# Engineering an antibody Fv against a YdhG-like protein

The target was a YdhG-like domain-containing protein from Sphingobacteriaceae: MKTDFIEIFQTIRAVLQPYATLGFSNRINSETTYDLWSDKNVVIDGEKRNELYFAAVMIHKGHVGFYYMPVYAEPEMKRIFDPSLLKLLKGKSCFHIKKLDDALLGHIENALAEGYRLYKEKAWV

The starting Fv, with heavy (HC) and light (LC) chains each numbered sequentially, was: VH: QVQLQESGPGLVKPSETLSLTCTVSGFDGDEDEYHWVRQAPGKGLEWLGVIYPFGFTFYNTPFTSRLTISVDTSKNQFSLKLSSVTAADTAVYYCARGTTDDTYHWGQGTLVTVSS VL: EIVLTQSPDFQSVTPKEKVTITCRASQSVSRSLHWYQQKPDQSPKLLIKHASELLSGIPSRFSGSGSGTDFTLTINSLEAEDAATYYCQQDVRNPFTFGQGTKLEIK

Structure prediction before any mutation:
């Protein structure tokens, strides 16, 4: 069980980093923030975008934020999440992580894999 | 002690861009979410959008082509730009801060009238 | 988008009476449902968060209940200063949405 936010951040960042080789661009890579963006032109909800956010992890004072765009883009994604991850979701796309065990990390890994599959299907990455 | 204060022009001409700034005492761009909400005279509350700490935004669907929310951490400010305004955009505009424990703090609001 | 429907839209009430306002969500918001009071020419004031958690400084005559899709705000003994418009709001999902409002007036 990890409760140190730096340790939680570094653990989640390590899970995100392989995706930078799968068509995503990293824009911020710091001690407190790591993000992944697609630079493709896409249309979402009728809005044209020349970029699309995929995921990020950021240290906050009271939690580590795991930001995950696929849950916004495809509501059906909520069906594949374990309830322990889903209950941490605030708004559309930010999970508030205060404690990280192997089970929750596994749920985050699965969410990333499924989100990537969705992005590939839709040609968003 | 978070306090929010909206500022900007109270009168905007049709087809121009409405531009507002919210100054936040105790600004925490690393933790808090910052929102814009509006209320047309005699009407209910309409959520416009939010900006998250790393600059990611969500806009309400009717506004996705016209709305920009941005942050200036050095000035403890976040802002609203709404392009191509019409009389239907006449409203009181509120800024709001959402904390990680789901407490929302609101500014006092500023009336923006869209008129020739 | 989650639609919040309040009932009633308007109610004229006598002081000391119990007032009940309902909010129904078009899909579950779990307990991420908040209640606001707005008096004329003022910004909204958060009364209750997470369906039933009363904020500090709010009179104990206010209470909230519910989970999922059906929520209730209760004022157990109405005071004259409670004349206002009341809104429910959800933040479980973007876009955040508000109910259409319930205006309370004093008879």
């Amino acid at each position: 069980m990890k409760t140190d936010f730096i340790e939680i951040f570094q653990t989640i960042r390590a899970v995100l980093q392989p995706y930078a080789t799968l068509g995503f661009s990293n824009r911020i890579n710091s001690e407190t923030t790591y993000d992944l963006w697609s630079d493709k032109n896409v249309v979402i909800d009728g809005e044209k975008r020349n970029e699309l956010y995929f995921a990020a992890v950021m240290i906050h004072k009271g939690h580590v934020g795991f930001y995950y765009m696929p849950v916004y883009a495809e509501p059906e994604m909520k069906r594949i999440f374990d309830p322990s991850l889903l209950k941490l979701l605030k708004g559309k796309s930010c999970f508030h992580i205060k404690k990280l065990d192997d089970a929750l990390l596994g749920h985050i890994e699965n969410a990333l894999a499924e989100g990537y599959r969705l992005y590939k299907e839709k040609a968003w990455v | 002690q978070v306090q929010l204060q909206e500022s900007g022009p109270g009168l905007v001409k049709p087809s121009e861009t409405l531009s507002l700034t919210c100054t936040v005492s105790g600004f925490d761009g690393d933790e808090d979410e910052y929102h814009w909400v509006r209320q047309a005279p005699g009407k209910g509350l309409e959520w416009l959008g939010v900006i998250y700490p790393f600059g990611f935004t969500f806009y309400n669907t009717p506004f996705t082509s016209r709305l920009t929310i941005s942050v200036d951490t050095s000035k403890n400010q976040f802002s609203l730009k709404l392009s191509s305004v019409t009389a239907a955009d006449t409203a009181v505009y509120y800024c709001a801060r959402g904390t990680t424990d789901d407490t929302y703090h609101w500014g006092q609001g500023t009336l923006v009238t869209v008129s020739s | 988008e989650i639609v919040l429907t309040q009932s009633p839209d308007f109610q004229s009430v006598t002081p000391k009476e119990k007032v009940t306002i309902t909010c129904r969500a078009s899909q579950s918001v779990s307990r991420s449902l908040h209640w606001y009071q707005q008096k004329p020419d003022q910004s909204p004031k958060l009364l209750i968060k997470h369906a039933s958690e009363l904020l500090s400084g709010i009179p104990s005559r206010f209470s909230g209940s519910g989970s999922g899709t059906d929520f209730t705000l209760t004022i157990n003994s109405l005071e004259a200063e409670d004349a206002a418009t009341y809104y429910c709001q959800q933040d479980v999902r973007n876009p955040f949405t508000f109910g259409q409002g319930t205006k309370l007036e004093i008879k």

All structures and binding effects here were computed, and they would need confirming by experiment.

## The heavy-chain loops

Round 1 combined HC E31S, F56V and D102L. Here the changes lowered predicted binding. Neither the parent nor the variant could be placed reliably on the target, so contacts offered no explanation.

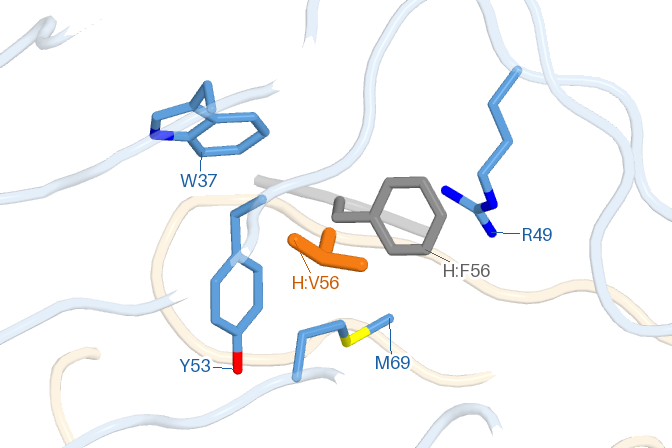
HC F56V near target Trp37, Arg49, Tyr53 and Met69, with the parent laid onto the variant's pose (old side chain gray, new orange, target blue). Throughout, dashed lines are the polar contacts of just the one model drawn; the text counts only contacts that most of the models share.

In round 2, the HC E31D variant seemed, by prediction, to bind far more strongly than the parent. The complex took on a defined pose, with a backbone hydrogen bond between HC Asp31 and target His60. Aspartate keeps glutamate's charge but is a methylene shorter, which may have fitted this site better. The variant became the parent.

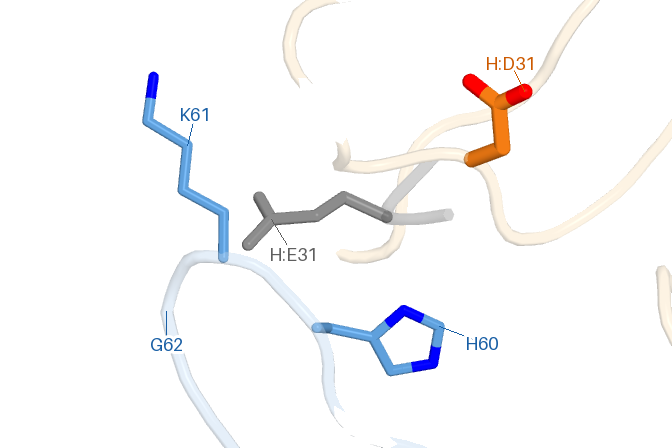
HC E31D beside target His60, Lys61 and Gly62.

In round 3, HC F56V alone seemed to diminish predicted affinity sharply. HC Phe56 had rested against target Trp37, Arg49, Leu52, Tyr53 and Met69, whereas the variant had no dependable pose. In this parent, valine was probably too small to cover that largely hydrophobic patch.

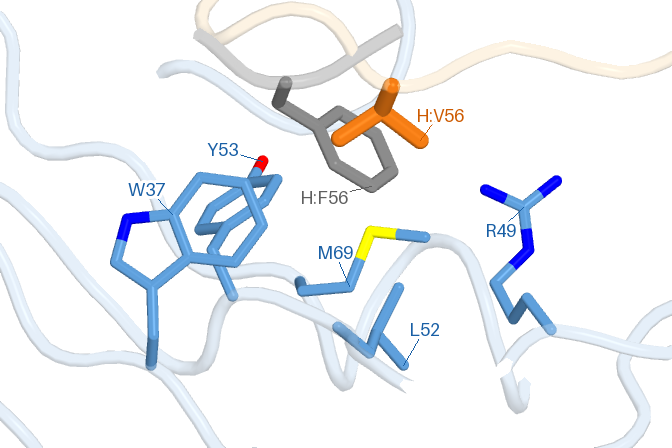
HC F56V among target Trp37, Arg49, Leu52, Tyr53 and Met69.

## CDR-H3 and its neighbours

Round 4 assessed HC D32E and T100R with LC V92T, and computed binding was much weaker than the parent's. HC Asp32 had hydrogen-bonded to target Tyr67; the longer glutamate bonded to target His63 and His96 instead. HC Thr100 had lain against target His60 and His63, while arginine met His96. LC residue 92 made only glancing contact in either form. Despite new contacts elsewhere, the salt bridge from HC Glu33 to target Lys92 disappeared, a possible part of the cost.

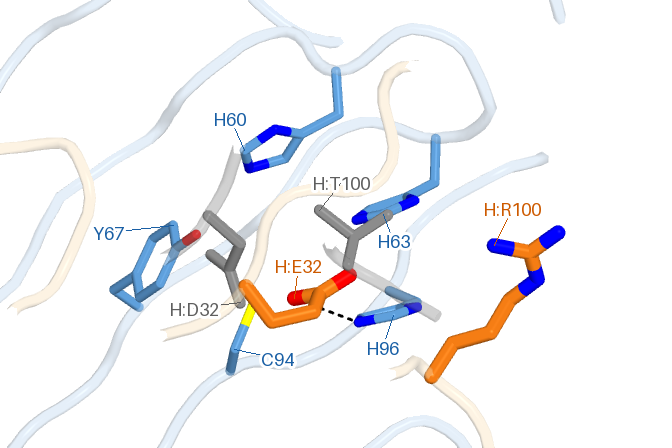
HC D32E and T100R near target His60, His63, Tyr67 and His96.

What happened to predicted binding in round 5, with HC T100Q and LC V92F, was that it went down steeply. HC Gln100 left target His60 and His63 for His96 and a main-chain hydrogen bond with Gly91. LC Phe92 reached target Pro75. These gains apparently did not offset the losses, which included the HC Glu33 salt bridge and the contact of LC Arg93 with target Tyr72.

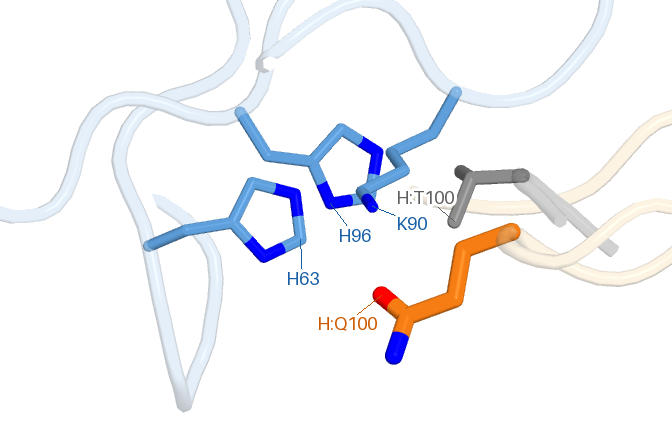
HC T100Q near target His63, Lys90 and His96, with the parent laid onto the variant's pose.

## CDR-H2, CDR-L3 and their surroundings

In round 6 the binder was modified through HC D31Y, F54Y and F56E, and its expected affinity fell greatly. No clear pose remained. HC Phe54 had nestled against target Tyr53, Ala56 and Tyr67, next to the patch covered by HC Phe56. Burying a hydroxyl and a charge there would probably be costly, though their effects could not be separated from the loss of HC Asp31.

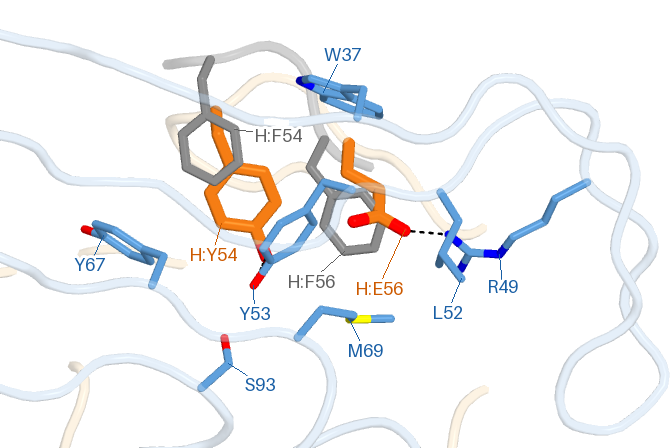
HC F54Y and F56E near target Trp37, Arg49, Tyr53, Tyr67 and Met69.

Round 7 joined HC D28G to LC R93Y and F96M. Here the changes lowered modelled binding severely. LC Arg93 had formed a salt bridge with target Asp45, LC Phe96 had leaned on target Lys92, and HC Asp28 had only grazed target Lys61. The variant's placement was uncertain; removing the charge pair or loosening CDR-H1 with glycine might have contributed.

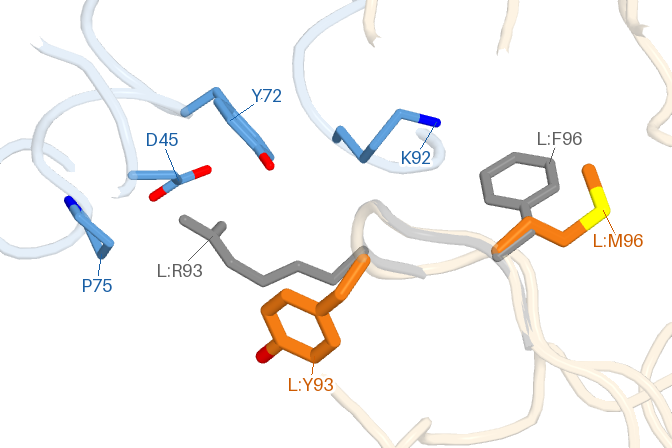
LC R93Y and F96M near target Asp45, Tyr72, Pro75 and Lys92, with the variant laid onto the parent's pose.

In round 8, the variant carrying HC G29S, HC F56L and LC V92Y seemed to bind far less strongly than the parent in the prediction. The pose shifted. HC Leu56 met target Met69 and Tyr72, giving up most of phenylalanine's patch. LC Tyr92 lay against target Pro75, and HC Ser29 found no lasting partner. HC Asp32 also lost its hydrogen bond to target Tyr67, and the new arrangement presumably recovered less than it surrendered.

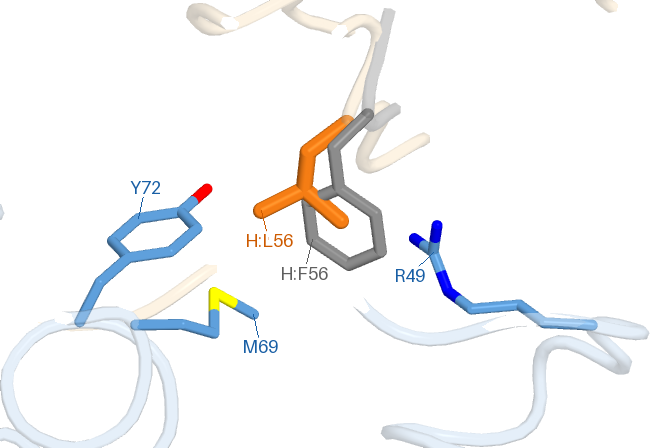
HC F56L near target Arg49, Met69 and Tyr72, with the parent laid onto the variant's pose.

In round 9, HC Y52I and F56V with LC V92Y seemed to enhance predicted affinity. The pose moved again. HC Tyr52 had contacted target Tyr67, but isoleucine settled against Tyr72, while HC Val56 kept contact with target Tyr53. LC Tyr92 rested on target Pro75 and hydrogen-bonded to Glu76. HC Asp30 and Asp31 gained hydrogen bonds to target His60 and His96, respectively, although the HC Asp32 hydrogen bond and HC Glu33 salt bridge were lost.

HC F56V had been harmful alone, and LC V92Y had belonged to a losing set, so their value probably depended on their companions and the pose. No single change could take the credit, and all three entered the new parent.

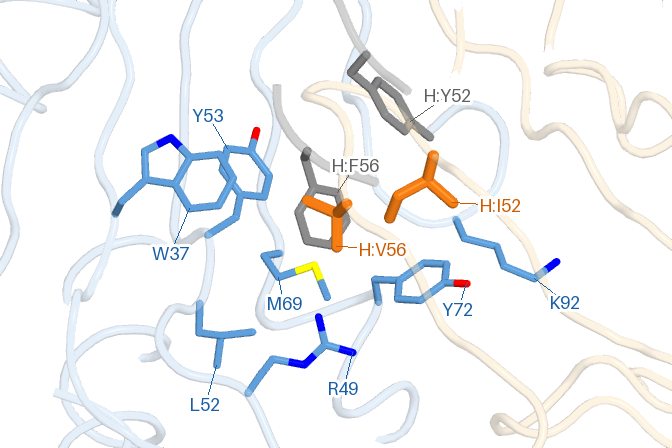
HC F56V and Y52I near target Trp37, Tyr53, Met69, Tyr72 and Lys92.

Round 10 assessed LC F96Y, whose computed binding was on par with the parent's. The phenylalanine had only brushed target Lys92; tyrosine added a hydrogen bond to target Tyr72, but HC Phe58 lost contact with target Ile44. Gain and loss may have cancelled, and the parent was retained.

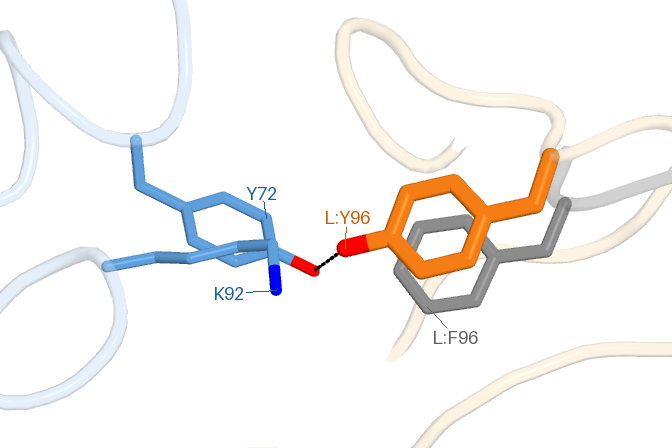
LC F96Y beside target Tyr72 and Lys92.

With HC I52F and LC R93M in round 11, what happened to predicted binding was a large drop. HC Phe52 kept isoleucine's contact with target Tyr72 and added Lys92. LC Met93 still touched target Pro75 but could not form the salt bridge that arginine made with target Glu74 in this pose. That loss was a plausible cause, though the bulkier HC residue may also have mattered.

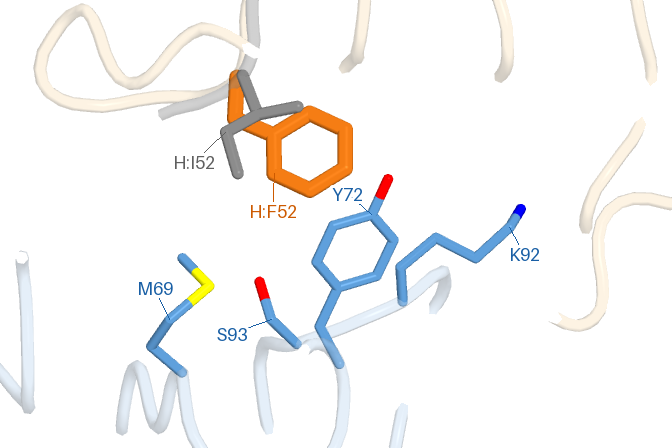
HC I52F near target Met69, Tyr72, Lys92 and Ser93.

## The CDR3 loops and CDR-H1

It was through HC T99D and D102N that the binder was modified in round 12, and its expected affinity rose. HC Asp99 grazed target Gly91, where threonine had made no stable contact, and HC Asn102 sat more fully against that glycine than aspartate had. LC Asp91 gained a backbone hydrogen bond with target Lys92, while HC Asp30 lost its bond to target His60. Relocating the negative charge may have let CDR-H3 settle closer. Both changes were carried forward.

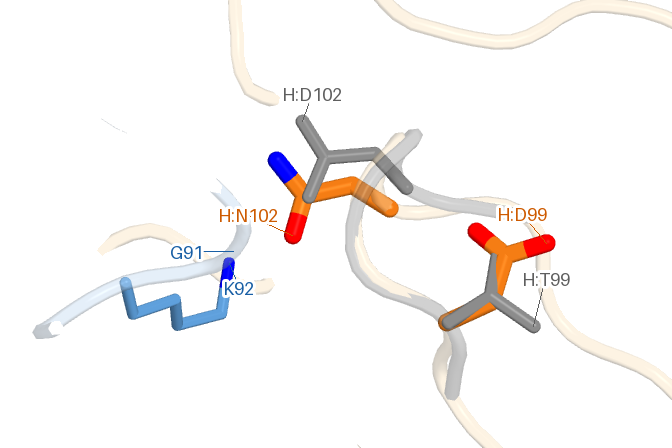
HC D102N and T99D beside target Gly91 and Lys92.

Round 13 introduced LC Y92N, R93H and N94F. Here the changes lowered predicted binding markedly. Packing against target Pro75 and Tyr72 survived, but LC Tyr92's hydrogen bond to target Glu76, LC Arg93's salt bridge to target Glu74 and LC Asn94's hydrogen bond to target Tyr72 all vanished. This suggested that the loop needed polar pairing as well as shape.

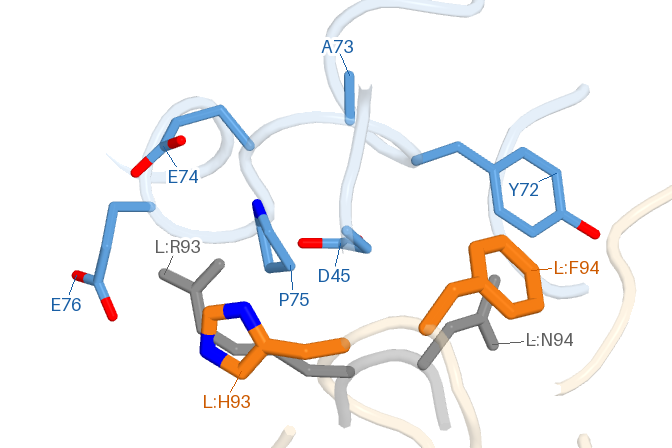
LC R93H and N94F near target Tyr72, Glu74, Pro75 and Glu76.

In round 14, the variant with HC D31S, HC N102Q and LC R93F seemed, as modelled, to bind much less strongly than the parent. HC Ser31 lost aspartate's hydrogen bond to target His96, and the longer HC Gln102 only skimmed target Gly91 and Lys92. LC Phe93 stayed on target Pro75 without pairing with Glu74, and LC Asp91 lost its salt bridge to target Lys92. Any of these losses could have contributed.

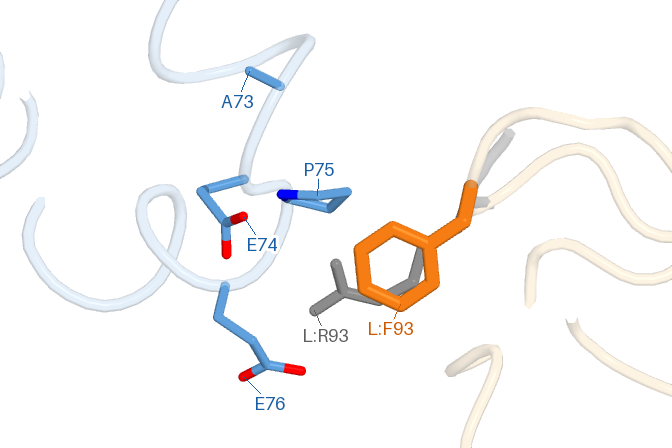
LC R93F beside target Ala73, Glu74, Pro75 and Glu76.

In round 15, HC E33D seemed to leave predicted affinity intact. Both acids made only marginal contact with target Tyr72 and Lys92, so length probably mattered little here. The change was not kept.

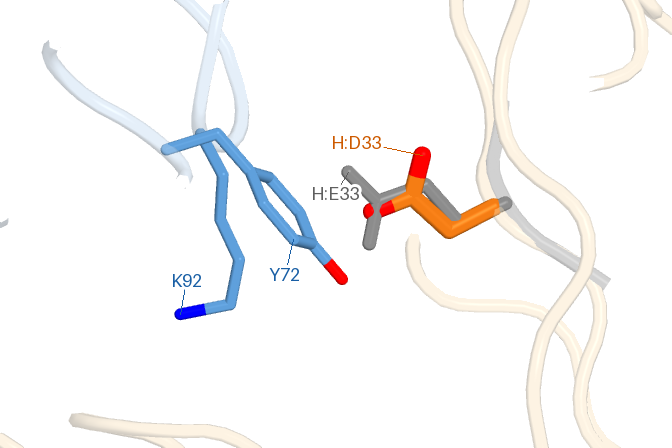
HC E33D near target Tyr72 and Lys92.

## The interface as a whole

The best design came from round 12 and was predicted to bind far better than the start. It carried HC E31D, Y52I, F56V, T99D and D102N, together with LC V92Y: VH: QVQLQESGPGLVKPSETLSLTCTVSGFDGDDDEYHWVRQAPGKGLEWLGVIIPFGVTFYNTPFTSRLTISVDTSKNQFSLKLSSVTAADTAVYYCARGDTDNTYHWGQGTLVTVSS VL: EIVLTQSPDFQSVTPKEKVTITCRASQSVSRSLHWYQQKPDQSPKLLIKHASELLSGIPSRFSGSGSGTDFTLTINSLEAEDAATYYCQQDYRNPFTFGQGTKLEIK

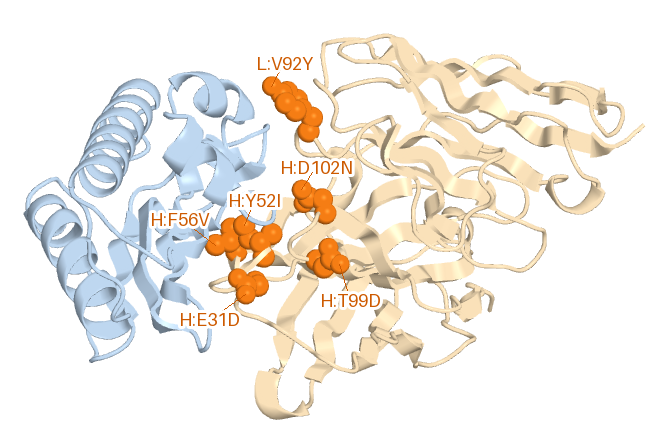
The final complex, with the target pale blue, the binder pale orange and side chains that differ from the start as orange spheres.

The predictions favored a hydrophobic CDR-H2, with HC Ile52, Pro53, Phe54, Val56 and Phe58 covering the target surface around Trp37, Tyr53, Tyr67, Met69 and Tyr72. Compact polar residues suited the other heavy-chain loops: HC Asp31 at target His96, and HC Thr100 and Asn102, accompanied by Asp99, at target Gly91. CDR-L3 fared best with matched polar partners, pairing LC Asp91, Tyr92, Arg93 and Asn94 with target Lys92, Glu76, Glu74 and Tyr72, respectively.

The predictions disfavored replacing LC Arg93 or HC Asp31, lengthening HC residue 100 and putting an acid at HC position 56, although most of that evidence came from combined changes. A small side chain at HC position 56 was favored only alongside HC Ile52 and LC Tyr92, so those residues were best treated as a set.